Tuning a minibinder against a Mycobacteriales polyketide cyclase family protein

The starting design is a 94-residue helical minibinder that lays its first two helices against a polyketide cyclase/dehydrase/lipid transport protein from Mycobacteriales. Everything here, structures and binding effects alike, is predicted by computer, not measured.

Target: MNRIEVVQELAVAPPQLYSIISDTDSWGDWFTLHDRFLEQPPEQLQLNSRLVQAIRVMGMSHTVELTVTEFRPPIRLTLSGRGTGGMTCDFEFGIERSPAGTTLSISGVFEGPMLNAQLSRIVEEDGRTQLTASLDRLSTLAAARTPGPGR

Starting binder: SEEDAAIAKFIIEAFIDVVETAQEQNISPEEFKEEFEKMRDQAKDFVKKYGIPSEEADDVLERAEELYEEFERNGGESYDELIEKLKELKEEIQ

Structure prediction before any mutation:
Amino acid sequence: MNRIEVVQELAVAPPQLYSIISDTDSWGDWFTLHDRFLEQPPEQLQLNSRLVQAIRVMGMSHTVELTVTEFRPPIRLTLSGRGTGGMTCDFEFGIERSPAGTTLSISGVFEGPMLNAQLSRIVEEDGRTQLTASLDRLSTLAAARTPGPGR
Amino acid sequence: SEEDAAIAKFIIEAFIDVVETAQEQNISPEEFKEEFEKMRDQAKDFVKKYGIPSEEADDVLERAEELYEEFERNGGESYDELIEKLKELKEEIQ
Repeated sequence: MNRIEVVQELAVAPPQLYSIISDTDSWGDWFTLHDRFLEQPPEQLQLNSRLVQAIRVMGMSHTVELTVTEFRPPIRLTLSGRGTGGMTCDFEFGIERSPAGTTLSISGVFEGPMLNAQLSRIVEEDGRTQLTASLDRLSTLAAARTPGPGR
Repeated sequence: SEEDAAIAKFIIEAFIDVVETAQEQNISPEEFKEEFEKMRDQAKDFVKKYGIPSEEADDVLERAEELYEEFERNGGESYDELIEKLKELKEEIQ
């Protein structure tokens, strides 16, 4: 299976979490797959927003053009991307309220014509590690940045 | 093998990406050198980390370095030529 999914409970309300996740200025602080923007991102994301950035796949940076394909605050953000060599990626953030605050799921898929079964398994393993690390950083960031209601 | 070839092609594609990005963004020669060396180090770490001893992967890394050195010796002016040579290297992989 090419899709990776990690899920974590965060002690922050869904609208606050969504505002952090959709703030591209924050991505360097928590989203470990994000390397850098190659073009200035829009000030605010919306449906069909375009991003040009480098992402890390197995530690190697790849230029991708991402498009926001679903923007539904505070519950869902989906991005779809294309890179060189026929590579594609998809990211989905799902946010649900829970008794502890929020259940956040992050899923991703990377595909390309050069990804055989072994390389795909390595990409999946790396991606799961990176998304888990991203969730841990995001939890810490959300706790530190929470204005008002998360008290 | 097909597995070694896929890894080698993945590495070459990463180098092509660095050069195409440098050309598109018209970055300085100093910045391009830094980006190329960063990719070389990332690719070496990838090969080491996943324990895939591959003559094809090692050969590709060496040949990409040689192509970059030739590019520099030629004045660092033809990104198109470097891109084409990297694509030719990719096509040599079976």

On the binder's first helix, Phe10 sits among the target's Met58, Met60, Met114, Leu115 and Leu119, while Glu13 and Asp17 hydrogen-bond to target Thr84 and Thr63, respectively. The second helix covers the target from Met58 to Ser61 and forms salt bridges with its Asp35 and Arg36. Each mutant is built on and compared with the working design, meaning the best so far. Substitutions are always in the binder.

1. D17N changes the first-helix aspartate that touches target His62 and Thr84 and hydrogen-bonds to Thr63. In our computational screen, it is predicted to strengthen binding. Asn17 keeps the bond to Thr63's backbone and adds bonds to His62 and Thr84, while binder Phe10 reaches target Met87 and Phe110. An amide both donates and accepts hydrogen bonds, which probably suits this polar patch. D17N joins the working design.

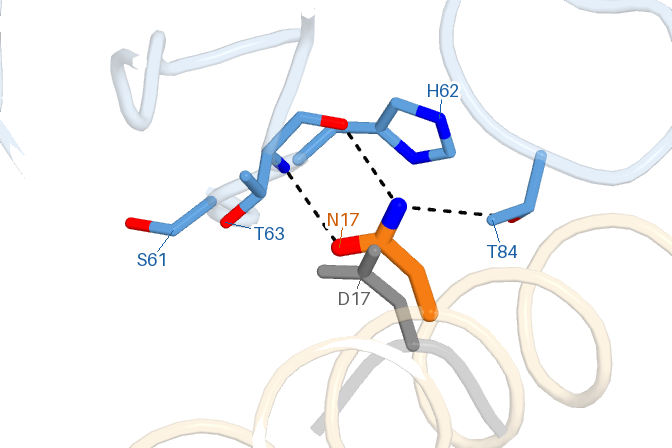
D17N by target His62, Thr63 and Thr84, with the old side chain gray, the new one orange and target residues blue. Throughout, dashed lines are the polar contacts of just the one model drawn; some don't hold up in repeat predictions, and the text doesn't count them.

2. Q25Y replaces a first-helix glutamine hydrogen-bonded to target Glu39. With it, predicted affinity stays about where it was. The ring lies against target Leu38, Glu39 and Val52, perhaps gaining in packing what the lost bond costs. Gln25 stays.

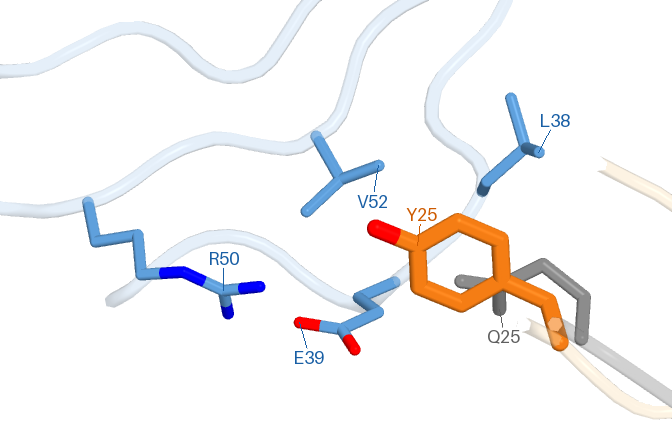
Q25Y near target Leu38, Glu39 and Val52.

3. Q42R alters a second-helix glutamine that rests on target Gly59 and Met60 and hydrogen-bonds to Gly59 and Ser61. Honestly, this mutant looks like a step backward in the model. Arg42 keeps the Gly59 bond but loses Ser61, and the binder shifts, pulling its Phe10 off target Met58, Met87 and Phe110. The longer side chain may fit poorly in these surroundings.

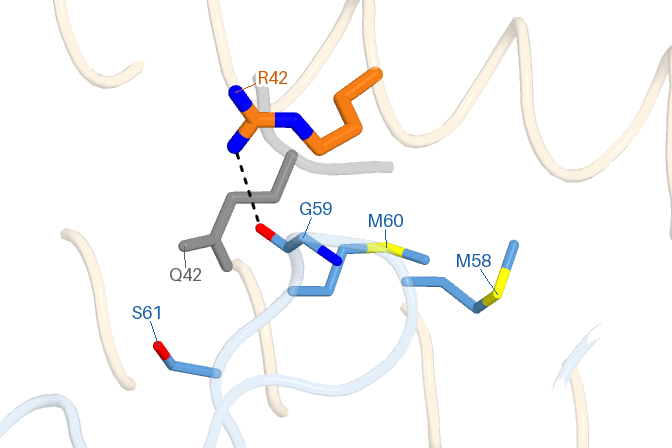
Q42R beside target Gly59, Met60 and Ser61.

4. A6E+N17S changes Ala6, which only grazes target Met114, Asn116 and Leu119, and Asn17, bonded to target His62, Thr63 and Thr84. The pair is predicted to weaken binding sharply. Glu6 touches Asn116, and Ser17 retains only the bond to Thr63's backbone. The thinner polar network is a likely cause, though this mutant cannot separate the substitutions.

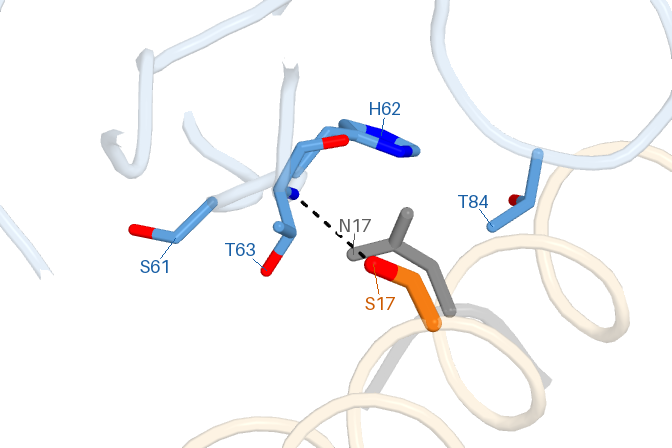
N17S, from A6E+N17S, with target His62, Thr63 and Thr84.

5. A6L+M39Q+Q42R combines the lightly engaged Ala6 with Met39, which lies on target Met60 and Ser61, and Gln42, bonded to target Gly59 and Ser61. With these, computed affinity falls. Leu6 meets target Asn116, Gln39 bonds to Ser61's backbone, and Arg42 pairs with target Asp35 but also nears the like-charged Arg36. Binder Phe10 loses target Met87, Phe110 and Leu115, which may outweigh the polar gains.

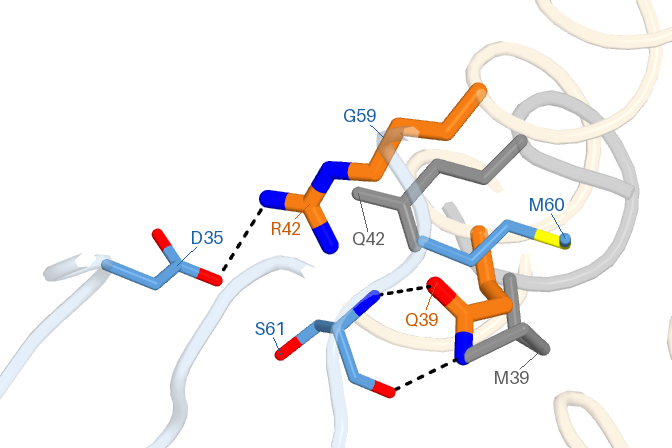
Q42R and M39Q near target Asp35, Met60 and Ser61.

6. E2Y+E13L+N17R replaces Glu2, at the fringe of target Asn116, Glu13, bonded to target Thr84 and Gly85's backbone, and Asn17, bonded to target His62, Thr63 and Thr84. This looks like a big step backward in the prediction. The model finds no reliable placement for the binder, so there are no new contacts to read. Disturbing both polar anchors at once is a plausible cause.

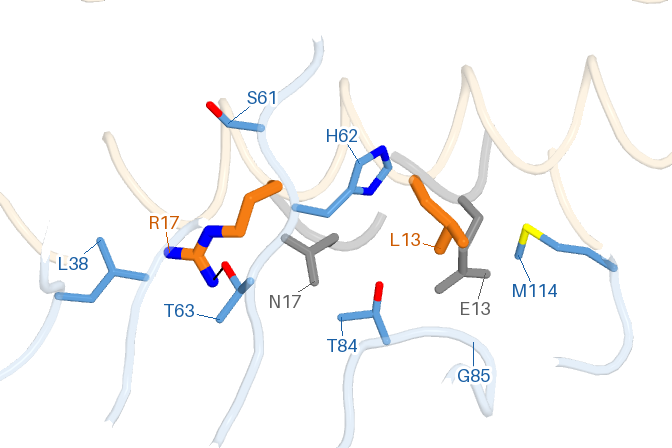
E13L and N17R with target His62, Thr63, Thr84 and Gly85.

7. N17S alone shortens the residue that links target His62, Thr63 and Thr84. Our screen predicts much weaker binding. Ser17 holds only Thr63's backbone, and binder Phe10 loses target Phe110 and Leu115. Serine seems too short to span the patch, which would be enough to explain mutant 4.

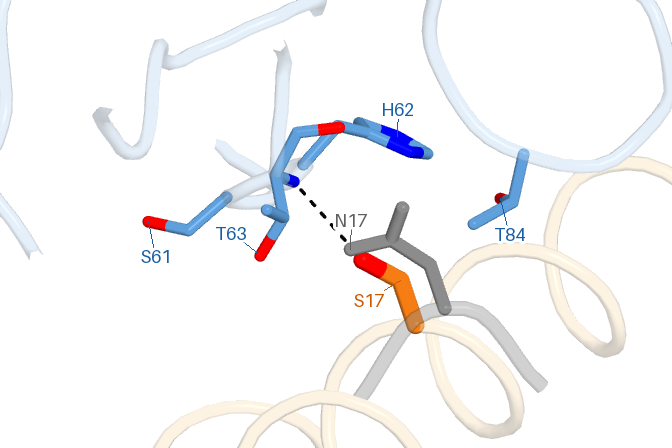
N17S facing target His62, Thr63 and Thr84.

8. N17S+M39N again changes the residue bridging target His62, Thr63 and Thr84, along with Met39, which rests on target Met60 and Ser61. Here predicted affinity falls steeply. Ser17 bonds only to Thr63, Asn39 trades packing for a bond to Ser61's backbone, and binder Glu13 loses target Gly85. The serine alone could account for the drop.

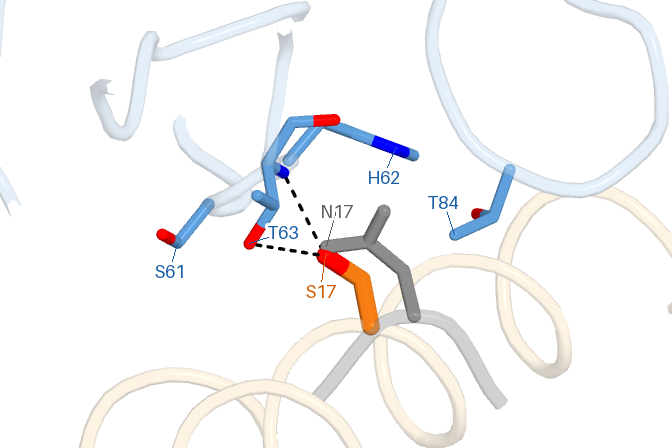
N17S, from N17S+M39N, with target His62, Thr63 and Thr84.

9. F46Y adds a hydroxyl to the second-helix ring lying on target Met58 and Met60. Honestly, the modelled mutant looks like a major setback. Tyr46 leaves Met60 and touches target Met58 and Ile122, while binder Phe10 loses target Met87, Phe110 and Leu115. The extra length and polarity may be hard to accommodate on this greasy surface.

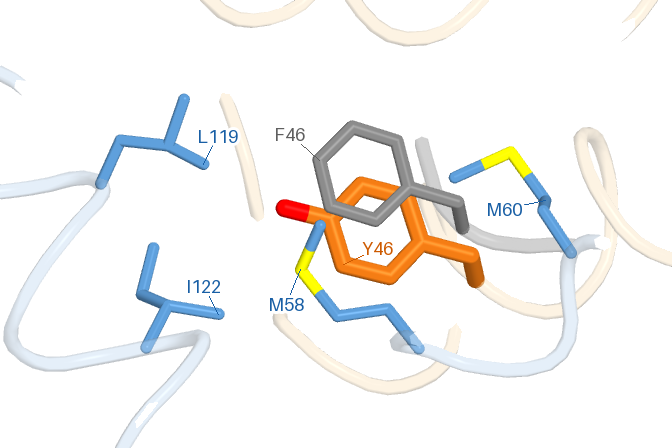
F46Y among target Met58, Met60 and Ile122.

10. E13Q neutralizes the first-helix glutamate that touches target Met114 and bonds to Thr84 and Gly85's backbone. It is predicted to weaken binding greatly. Gln13 keeps the packing and the Thr84 bond but loses the Gly85 bond, and binder Phe10 again leaves target Met87, Phe110 and Leu115. A carboxylate is probably the better acceptor for that backbone NH.

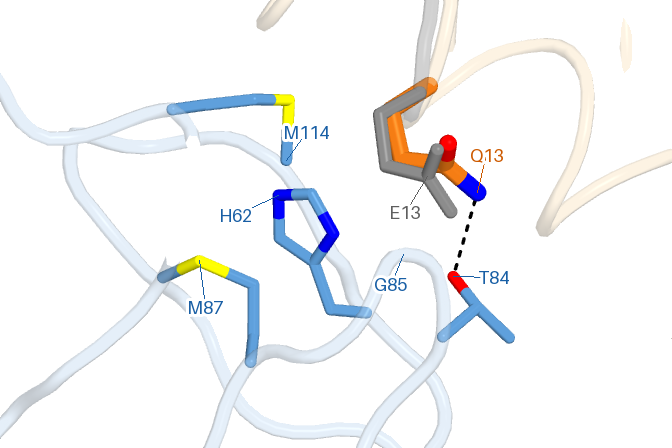
E13Q next to target Thr84, Gly85 and Met114.

11. Q25Y+F46A replaces Gln25, bonded to target Glu39, and Phe46, on target Met58 and Met60. With both, predicted affinity rises. Tyr25 covers target Leu38, Glu39 and Val52, Ala46 touches Met60, and binder Tyr50 gains a hydrogen bond to target Asp126. Since Q25Y alone changed little, the gain appears to need F46A, alone or with the tyrosine, perhaps because less bulk lets the helices settle. Both enter the working design.

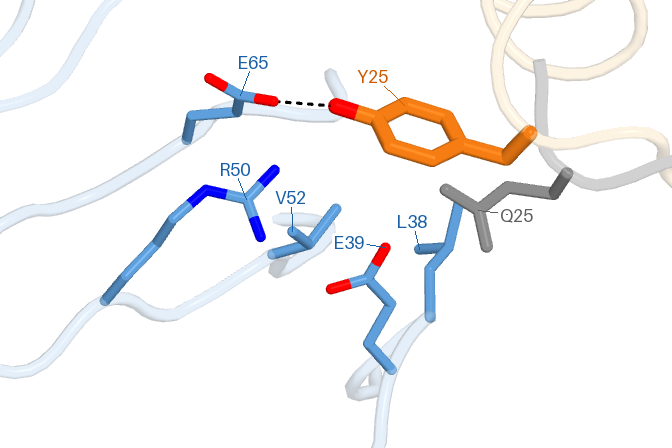
Q25Y near target Leu38, Glu39, Val52 and Glu65.

12. Q42R is tried on the updated design, where Gln42 touches target Gly59 and Met60 and bonds to Ser61. By the model, it looks like a step backward. Arg42 bonds to Gly59 and Ser61 and pairs with target Asp35, but sits near target Arg56, and binder Lys38 loses its own bridge to Asp35. Merely swapping bridges while adding repulsion may explain the loss.

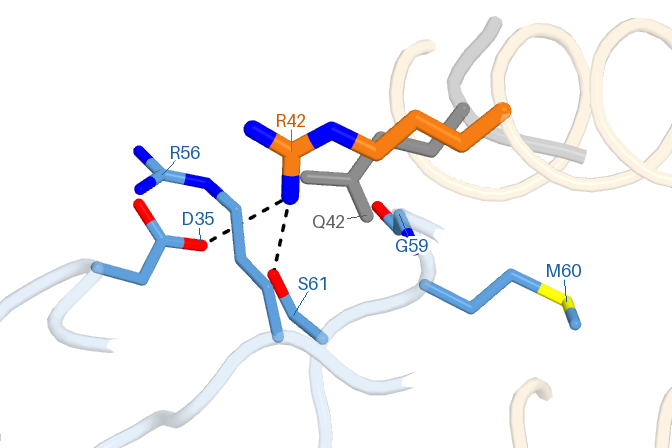
Q42R with target Asp35, Arg56, Gly59 and Ser61.

13. A14M+M39Q+Q42R changes first-helix Ala14, touching target Met60, plus Met39, on target Met60 and Ser61, and Gln42, bonded to Ser61. In our screen, the combination is predicted to strengthen binding. Met14 spreads over target Val57, Met60 and His62, Gln39 bonds to Ser61's backbone, and Arg42 pairs with target Asp35 without a close like charge. Met14's hydrophobic packing is a tempting explanation, since the other two fared poorly in mutant 5, but it is never tested alone. All three are carried forward.

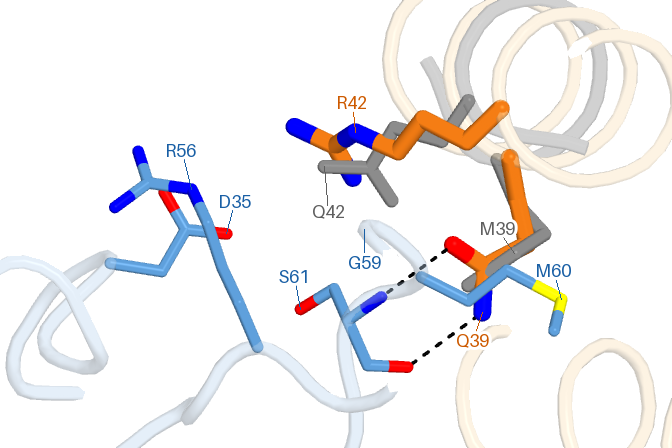
Q42R and M39Q by target Asp35, Gly59, Met60 and Ser61.

14. T21S+E24K+E35H alters Thr21, which touches target Leu38 and bonds to Thr63, Glu24, which has no lasting target contact, and Glu35, salt-bridged to target Arg36. Computed affinity stays roughly where it was. Ser21 only touches Thr63, Lys24 pairs with target Glu65, and His35 hydrogen-bonds to Arg36. Gains and losses may cancel, and none is adopted.

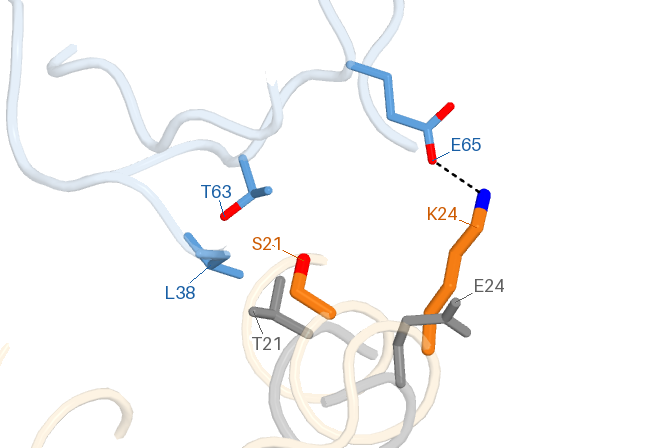
T21S and E24K near target Leu38, Thr63 and Glu65.

15. T21S alone removes a methyl from the first-helix threonine that touches target Leu38 and bonds to Thr63. Honestly, the prediction looks like a wash. Ser21 still touches Thr63 but gives up the bond and Leu38, suggesting that those contacts contribute little. Thr21 stays.

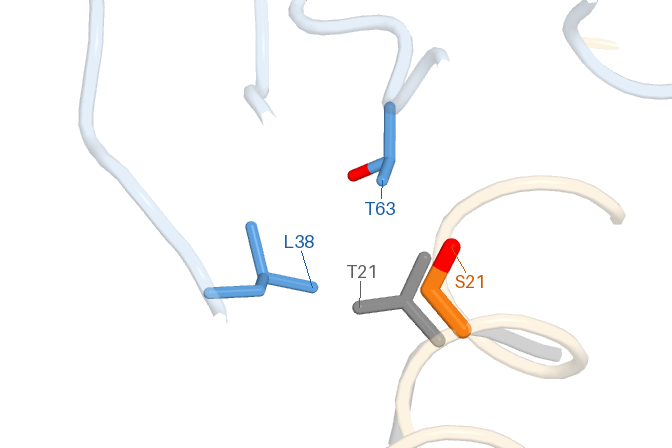
T21S beside target Leu38 and Thr63.

The best design is mutant 13, carrying A14M+D17N+Q25Y+M39Q+Q42R+F46A. It has a confidently modelled interface and is predicted to bind far better than the start.

Final binder: SEEDAAIAKFIIEMFINVVETAQEYNISPEEFKEEFEKQRDRAKDAVKKYGIPSEEADDVLERAEELYEEFERNGGESYDELIEKLKELKEEIQ

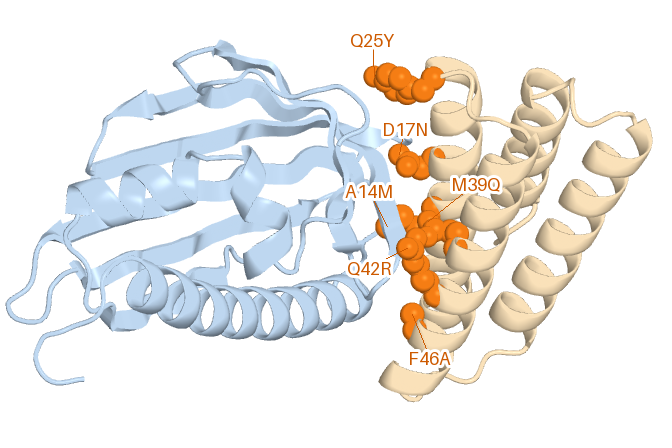
The final complex, with the target pale blue, the binder pale orange and side chains that differ from the start as orange spheres.

So what does this target want? The predictions favor a hydrophobic center beside precisely fitted polar anchors. Binder Phe10 sits among target Met58, Met60, Met87, Phe110, Leu115 and Leu119, and although it is never substituted, many weaker mutants loosen those contacts. Position 13 favors a carboxylate for target Thr84 and Gly85, and position 17 an asparagine for target His62, Thr63 and Thr84.

Around that core, the favored combinations put methionine at 14 over target Val57 and Met60, a small side chain at 46 together with tyrosine at 25, and glutamine at 39 against target Ser61. Position 21 takes threonine or serine. The predictions argue against serine at 17, glutamine at 13 and tyrosine at 46, and against adding arginine at 42 by itself, since it appears in an improved design only alongside A14M+M39Q.